Engineer: The target is a ClbS/DfsB family four-helix bundle protein from Anaerolinea.

Target sequence: MPATCDELLSELRSARAELLEVLESIPEAERETPGACGAWTVKDVLVHLNHWEGEMVTLLYTLKRGAPITSILLDPKLDVDACNARWVEMAKDRPWERVWSDFLGVHTQLLRRTAEFRDDQLFQPGLHPRLGKTPLWRLIAVCAFEHEREHAAGLRAWKGSLKNVQSG

Starting minibinder: MIISNEELLKKGDEAVEEVEDFDDDDLWVEGFELFRLLQYVRWFLRLKPDPEDFTPEEREEFDGFRKKAFTLIEELKEALRRRR

Predicted starting complex, target first:
Amino acid sequence: MPATCDELLSELRSARAELLEVLESIPEAERETPGACGAWTVKDVLVHLNHWEGEMVTLLYTLKRGAPITSILLDPKLDVDACNARWVEMAKDRPWERVWSDFLGVHTQLLRRTAEFRDDQLFQPGLHPRLGKTPLWRLIAVCAFEHEREHAAGLRAWKGSLKNVQSG
Amino acid sequence: MIISNEELLKKGDEAVEEVEDFDDDDLWVEGFELFRLLQYVRWFLRLKPDPEDFTPEEREEFDGFRKKAFTLIEELKEALRRRR
């Protein structure tokens, strides 16, 4: 469990490296094959990650600057399942190359925006009234490195099942 | 807001594309936020063939995304002007 900004950044980098290793091992022909995550394709998983991490980046950016909070992450009416379904459907026509570019860019910004905060701002509750008792690092973990590790594990298992089916 | 949905989406798409030509971290963040907001606006416009079918909650949400997008378009256009 991270306790400093540097450890938090290390978790973000480690999770992304693991996920990239899996993604880069998946053949181009399988990028839009349903079944990678439930009914979702690999591309759908990236869209899903990009939107959650994009919302996290927006939140970090606005919090640091004292700007009005625009991210849906702190919306009391947030409906996670509705967001997931909307985002995947909304991006059906976005080419892989653009989704991939978003994926790389959002990670870069997540690292940079996280690094702008002091340890106490990340790890102590009370940074902002709309966060309540939730320390900021917990949102980062849930939206990013815990989330990415979960999908990396799922994609690795799915990729393995593809080889078993083809060989059978 | 007096801007049409069509004009909002057009101005929004132009802003997002212009940002992609810059190598600027803050512009990237704002551009990606705008892109996501525009996708929400498009989603609502595709879902409801009759605007009178919006529930009060759906209408509030749609109007909120439109307003956020419009504000960000104006802020982004100003930021781009200053960087020229």

Analyst: Every structure and outcome here comes from comparing computed predictions, and none is measured.

Engineer: What happens to binding if we go with Glu33Gln in the binder's second helix?

Analyst: Predicted binding gets much weaker. Glu33 rests against the target's Thr58 and hydrogen-bonds to Thr70, in a target loop. With glutamine, the complex has no reliable pose. The amide is similar in size and can still form hydrogen bonds, so the old contacts don't explain so large a drop.

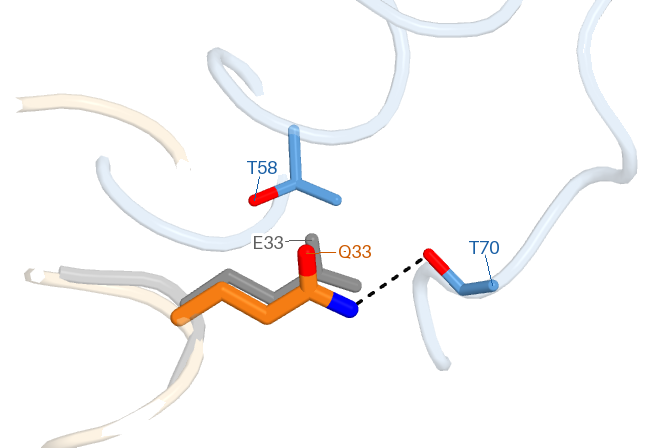
Glu33Gln beside the target's Thr58 and Thr70, with the old side chain in gray, the new one in orange and target residues in blue. In every panel, a dashed line is a polar contact in that particular model; the text goes by what most predictions agree on, which may be fewer bonds.

Engineer: Would Arg36Gln, in the same helix, be considered an affinity-maturing change?

Analyst: No, predicted affinity stays about flat. Arg36 lies against the target's His51, Gly54 and Glu55, forming a salt bridge with Glu55 and hydrogen bonds to Thr58 and the Gly54 backbone. The shorter glutamine keeps only to His51, hydrogen-bonding to its side chain and backbone, while the binder's Phe32 gains contact with the target's Val106. These gains may offset the losses. We keep arginine.

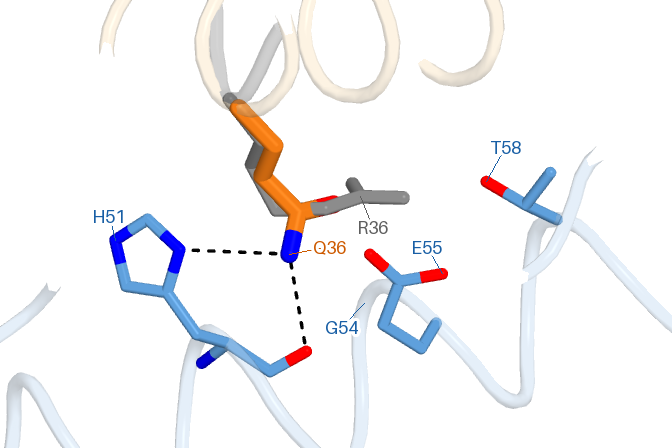
Arg36Gln with the target's His51, Gly54, Glu55 and Thr58.

Engineer: Can a variant with Glu30Leu and Phe35Tyr, both in helix 2, out-bind the starting design?

Analyst: Yes, it is predicted to. Leucine gives up glutamate's hydrogen bond to the target's Tyr61 but still sits against it, and a nonpolar side chain plausibly suits that ring. Tyr35 leans on the target's loop residue Arg94, as phenylalanine did. The binder's Tyr40 loses contact with the target's Arg86. Neither mutation can take the credit alone, and both carry forward.

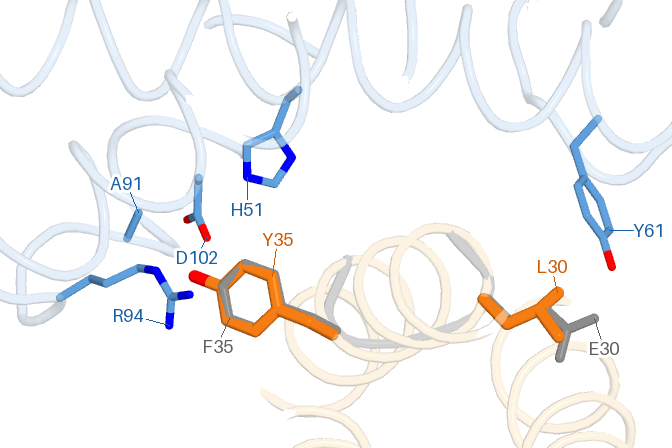
Glu30Leu and Phe35Tyr with target residues including Tyr61 and Arg94.

Engineer: Should I expect Glu33Pro with Gln39Ser to boost binding?

Analyst: No, expect a steep decline, with no dependable pose. The binder's Gln39 touches the target's Met90 and hydrogen-bonds to its backbone, which serine may be too short to reach. Proline cannot make Glu33's hydrogen bond to the target's Thr70, and it tends to disrupt a helix. Either could be responsible.

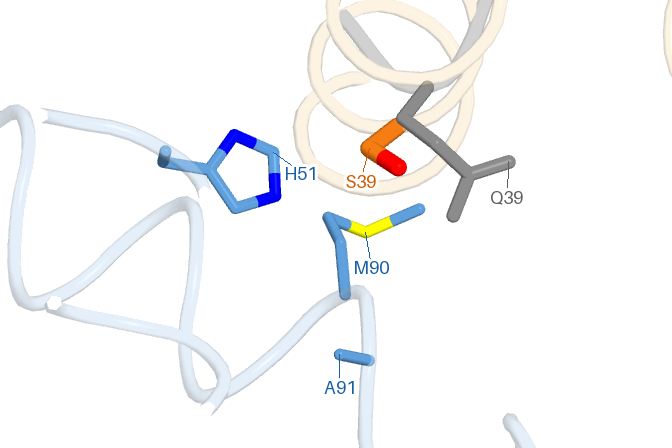
Gln39Ser near the target's His51, Met90 and Ala91.

Engineer: Would ordering Glu20Lys with Arg36Lys give me a better binder than I have now?

Analyst: No, a much worse one, by prediction. Glu20, in the binder's first helix, pairs with the target's Arg98. Lysine there pairs with Asp102 instead, but sits near the like charge of Arg94. Lys36 keeps only the salt bridge to the target's Glu55. The binder shifts, its Glu17 engaging the target's Arg94 and Arg98 while its Asp25 loses contacts with Gln109, Arg112 and Arg113. Since position 36 tolerated glutamine, I suspect the charge reversal, though it isn't isolated.

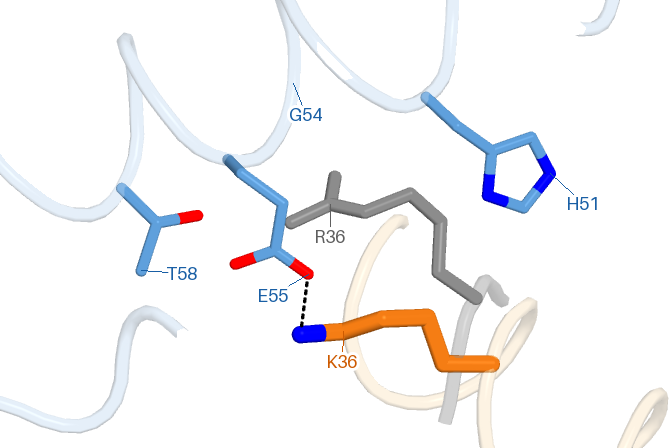
Arg36Lys with the target's His51, Gly54, Glu55 and Thr58.

Engineer: What does Tyr35His together with Tyr40Phe do to binding?

Analyst: It weakens sharply in the prediction, and no trustworthy pose emerges. The binder's Tyr40 lies against the target's Trp87 and Met90 and hydrogen-bonds to Trp87, which phenylalanine cannot do without the hydroxyl. Histidine at 35 offers the target's Arg94 a smaller, more polar ring. I can't separate the two effects.

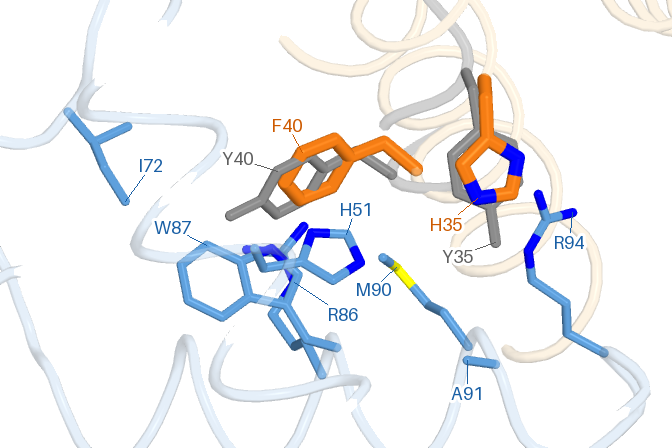
Tyr35His and Tyr40Phe with target residues including Trp87, Met90 and Arg94.

Engineer: Does Phe32Val count as affinity maturation?

Analyst: No, it badly erodes predicted affinity, leaving the pose uncertain. Phe32, in helix 2, covers the target's Asn50, Gly54 and Asp102. Glycine has no side chain, so it leaves room for a ring to lie against the target helix. Valine probably can't span that patch, and its branching is less favorable in a helix.

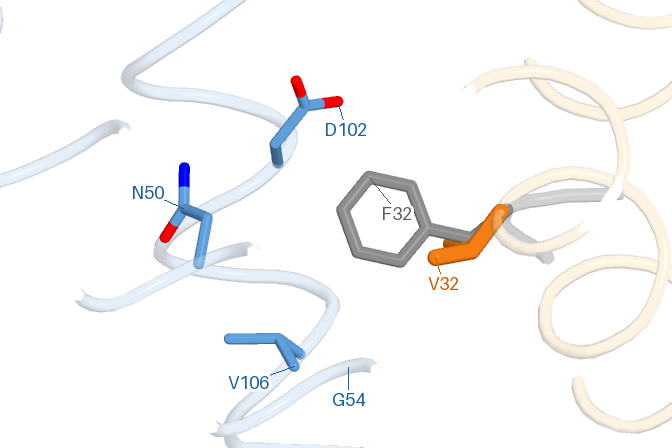
Phe32Val with the target's Asn50, Gly54, Asp102 and Val106.

Engineer: Can Glu20Gln with Phe32Trp out-bind the best design so far?

Analyst: No, it is predicted to fall far short. Tryptophan keeps the ring's contacts and adds the target's His51, but neutral Gln20 loses the salt bridge to the target's Arg98 and only grazes it. The binder's Glu17 and Asp23 pair with the target's Arg98 and Arg112, while its Asp25 loses packing against Gln109 and Arg112 and its backbone hydrogen bond to Arg113. The lost charge, the bulkier ring or both may unsettle the fit.

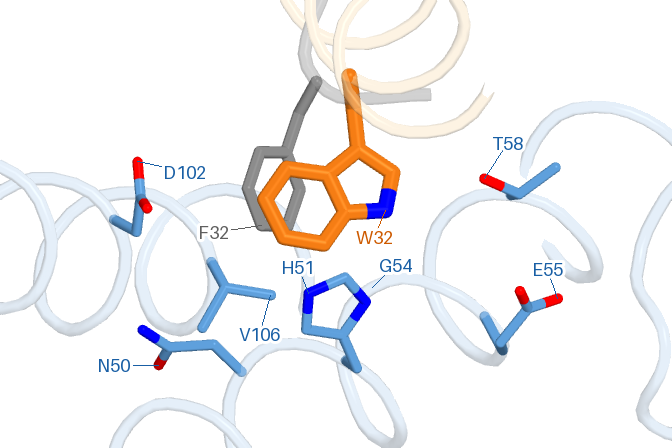
Phe32Trp with target residues including Asn50, His51, Gly54 and Asp102.

Engineer: Should I expect a boost from Phe32Leu plus Glu61Gln?

Analyst: No, expect a large decline. Leucine reaches only the target's Gly54. Glu61, in the binder's third helix, has a salt bridge with the target's Arg86, whereas glutamine finds no lasting partner. The binder's Gln39 also lets go of the target's Met90, and its Tyr40 trades a hydrogen bond to Trp87 for one to Glu55. New contacts from the binder's Arg46 to the target's Glu89 and Met90 apparently don't compensate.

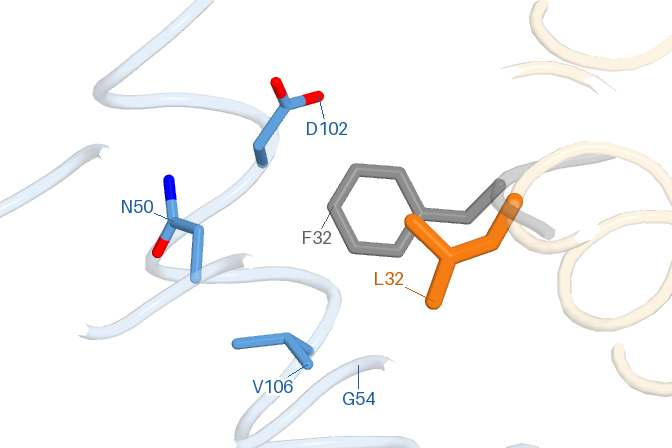
Phe32Leu with the target's Asn50, Gly54, Asp102 and Val106.

Engineer: Would ordering Trp43Tyr get me a better binder?

Analyst: Yes, a better one according to the prediction. Both rings, farther along helix 2, rest on the target's Arg86 and Met90, so the contacts don't explain the gain. The smaller ring may simply fit more comfortably there. Tyr43 joins Leu30 and Tyr35 in the best design so far.

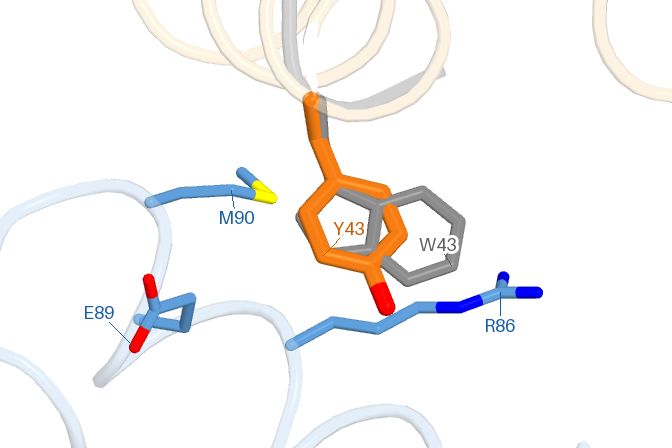
Trp43Tyr with the target's Arg86, Glu89 and Met90.

Engineer: What happens if we go with Leu30Trp and Tyr43Asp?

Analyst: Modelled binding gets much weaker. Trp30 keeps contact with the target's Tyr61 and adds a hydrogen bond, and Asp43 still touches Arg86 and Met90, adding a salt bridge to Arg86. However, the binder's Tyr40 moves from the target's Met90 to Arg86, and its Lys68 loses a hydrogen bond to the Thr70 backbone. Those losses, or the cost of stripping water from aspartate, may outweigh the new bonds.

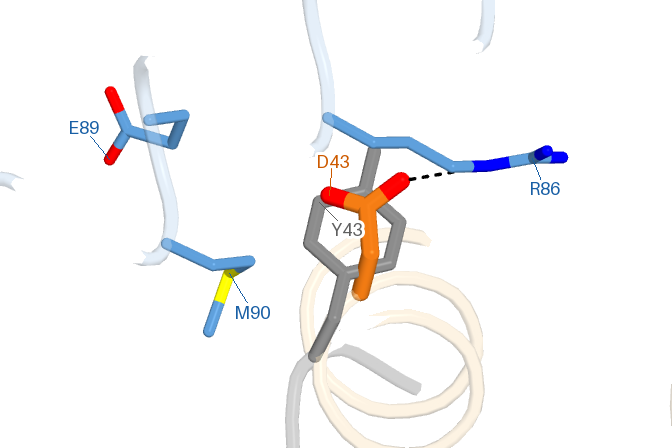
Tyr43Asp with the target's Arg86, Glu89 and Met90.

Engineer: Would Phe32Asn with Glu61Leu mature affinity?

Analyst: No, it erodes predicted affinity. Asparagine only brushes the target's Gly54, and leucine gives up the salt bridge to its Arg86 with nothing steady in return. The binder's Arg46 gains contact with the target's Met90 as its Tyr40 loses it. Lost coverage at 32 is a plausible cause, though the contacts don't show why this drop is milder than with Phe32Leu and Glu61Gln.

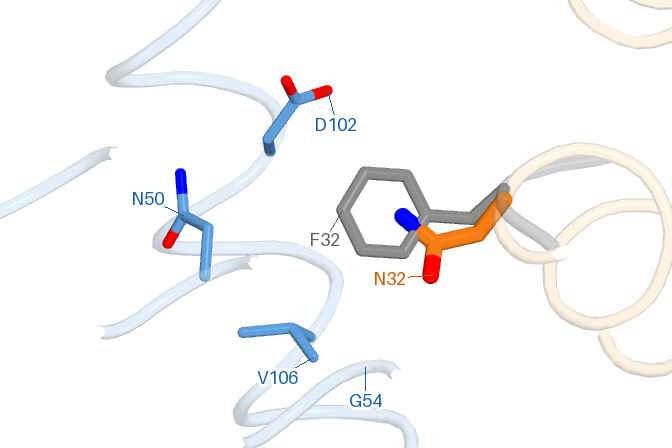
Phe32Asn with the target's Asn50, Gly54, Asp102 and Val106.

Engineer: Can the variant with Tyr43Ser and Lys68Arg beat the best design so far?

Analyst: No, the prediction is roughly a tie. Serine still touches the target's Arg86 and Met90 and hydrogen-bonds to Arg86. Arg68, in helix 3, stays against the target's Thr70 but loses lysine's bond to its backbone. The binder's Arg42, Arg46 and Phe65 pick up the target's Met90, Glu89 and Ile72 respectively, while its Tyr40 leaves Met90 and its Glu61 leaves Arg86. The exchanges seem to balance, and neither mutation is kept.

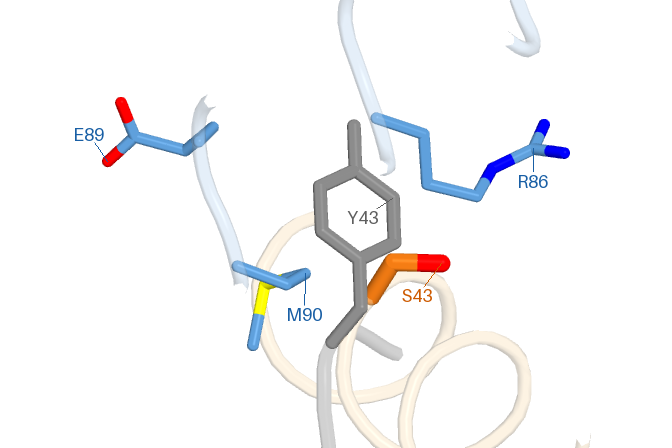
Tyr43Ser with the target's Arg86, Glu89 and Met90.

Engineer: Is a boost likely from Asp26Thr with Phe32Met?

Analyst: No, expect a severe decline, without a credible pose. Asp26, early in helix 2, touches the target's Tyr61 and forms salt bridges with Arg65 and Arg113, which neutral threonine cannot do. Methionine replaces the flat ring over the target's Gly54 with a flexible chain. Both could contribute.

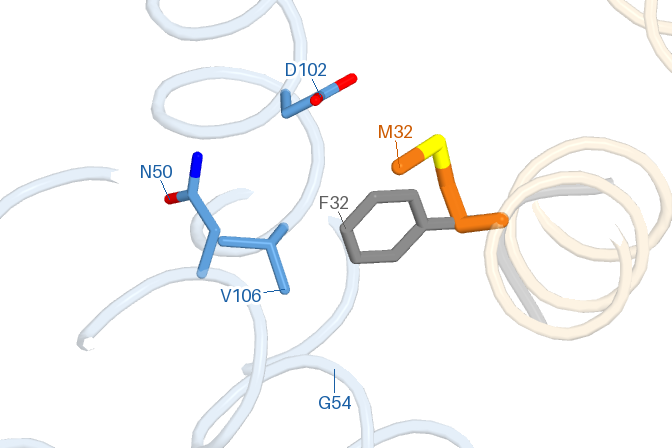
Phe32Met, overlaid on the earlier design's pose, with the target's Asn50, Gly54, Asp102 and Val106.

Engineer: If I order Glu33Tyr with Tyr40Gln, do I get a better binder?

Analyst: Yes, a better binder is predicted. Tyr33 keeps contact with the target's Thr58 and now also lies against Thr70, hydrogen-bonding to both its side chain and backbone. Position 33 therefore needn't be acidic, and the ring may bridge the target's helix and loop well. Gln40 gives up the target's Trp87 and Met90 for a hydrogen bond to Arg86. The binder's Arg46 gains the target's Glu89 and Met90, while its Gln39 stops packing against Met90. Both mutations carry forward, and the credit belongs to the pair.

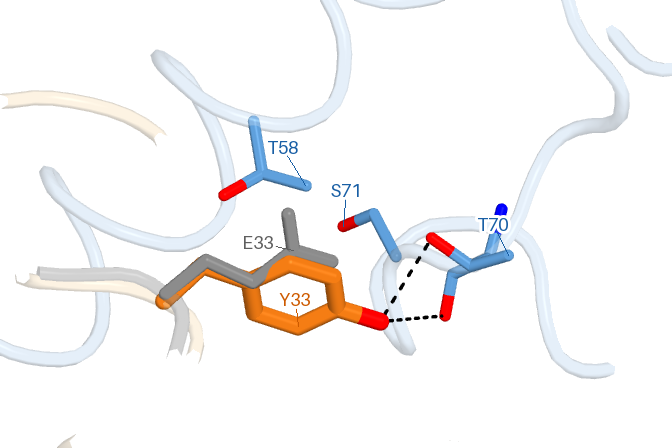
Glu33Tyr with the target's Thr58, Thr70 and Ser71.

Engineer: And what happens to binding with Phe32Tyr?

Analyst: Nothing really; in the prediction it's roughly unchanged. Tyrosine still covers the target's Gly54 and Asp102, though not Asn50, and the binder's Asp26 loses its salt bridge to the target's Arg65. A ring of similar size seems to preserve what matters. Phenylalanine stays.

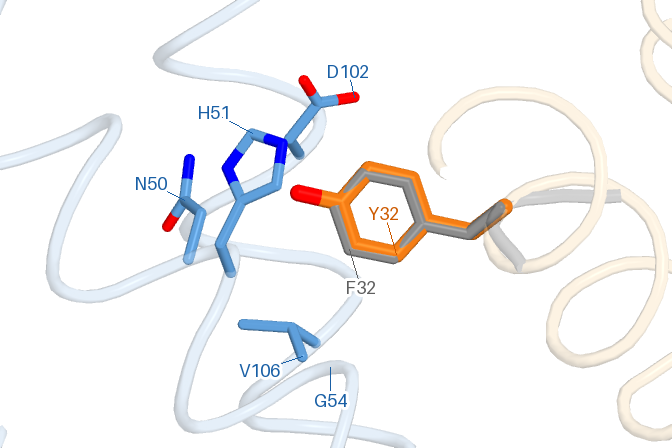
Phe32Tyr with target residues including Asn50, Gly54 and Asp102.

Engineer: Which design comes out best overall?

Analyst: The one carrying Glu30Leu, Glu33Tyr, Phe35Tyr, Tyr40Gln and Trp43Tyr. It has a confidently modelled interface and is predicted to bind far better than the start.

Final sequence: MIISNEELLKKGDEAVEEVEDFDDDDLWVLGFYLYRLLQQVRYFLRLKPDPEDFTPEEREEFDGFRKKAFTLIEELKEALRRRR

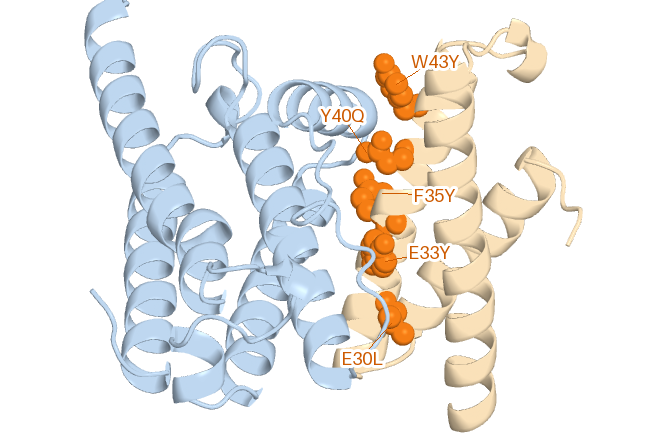
The final complex, with the target in pale blue, the binder in pale orange and side chains that differ from the start as orange spheres.

Engineer: So what does this target want from a binder?

Analyst: The predictions favor an interface carried by the binder's second helix, with phenylalanine or tyrosine at 32 over the target's Gly54. Valine there is very costly, and every paired candidate that removed the phenylalanine also did worse. They favor tyrosine at 43 over tryptophan against the target's Arg86 and Met90, although serine ties in one pairing. Supported only as pairs are the binder's Leu30 and Tyr35, facing the target's Tyr61 and Arg94, and its Tyr33 and Gln40, facing Thr70 and Arg86.

They also favor keeping the binder's acidic Glu20, Asp25 and Asp26 opposite the target's arginines, though no candidate isolates them. Position 36 accepts arginine or glutamine. Avoid glutamine at 33, and be wary of proline there, lysine at 20 and aspartate at 43. A new salt bridge is no guarantee of a predicted gain, especially when neighboring contacts are lost.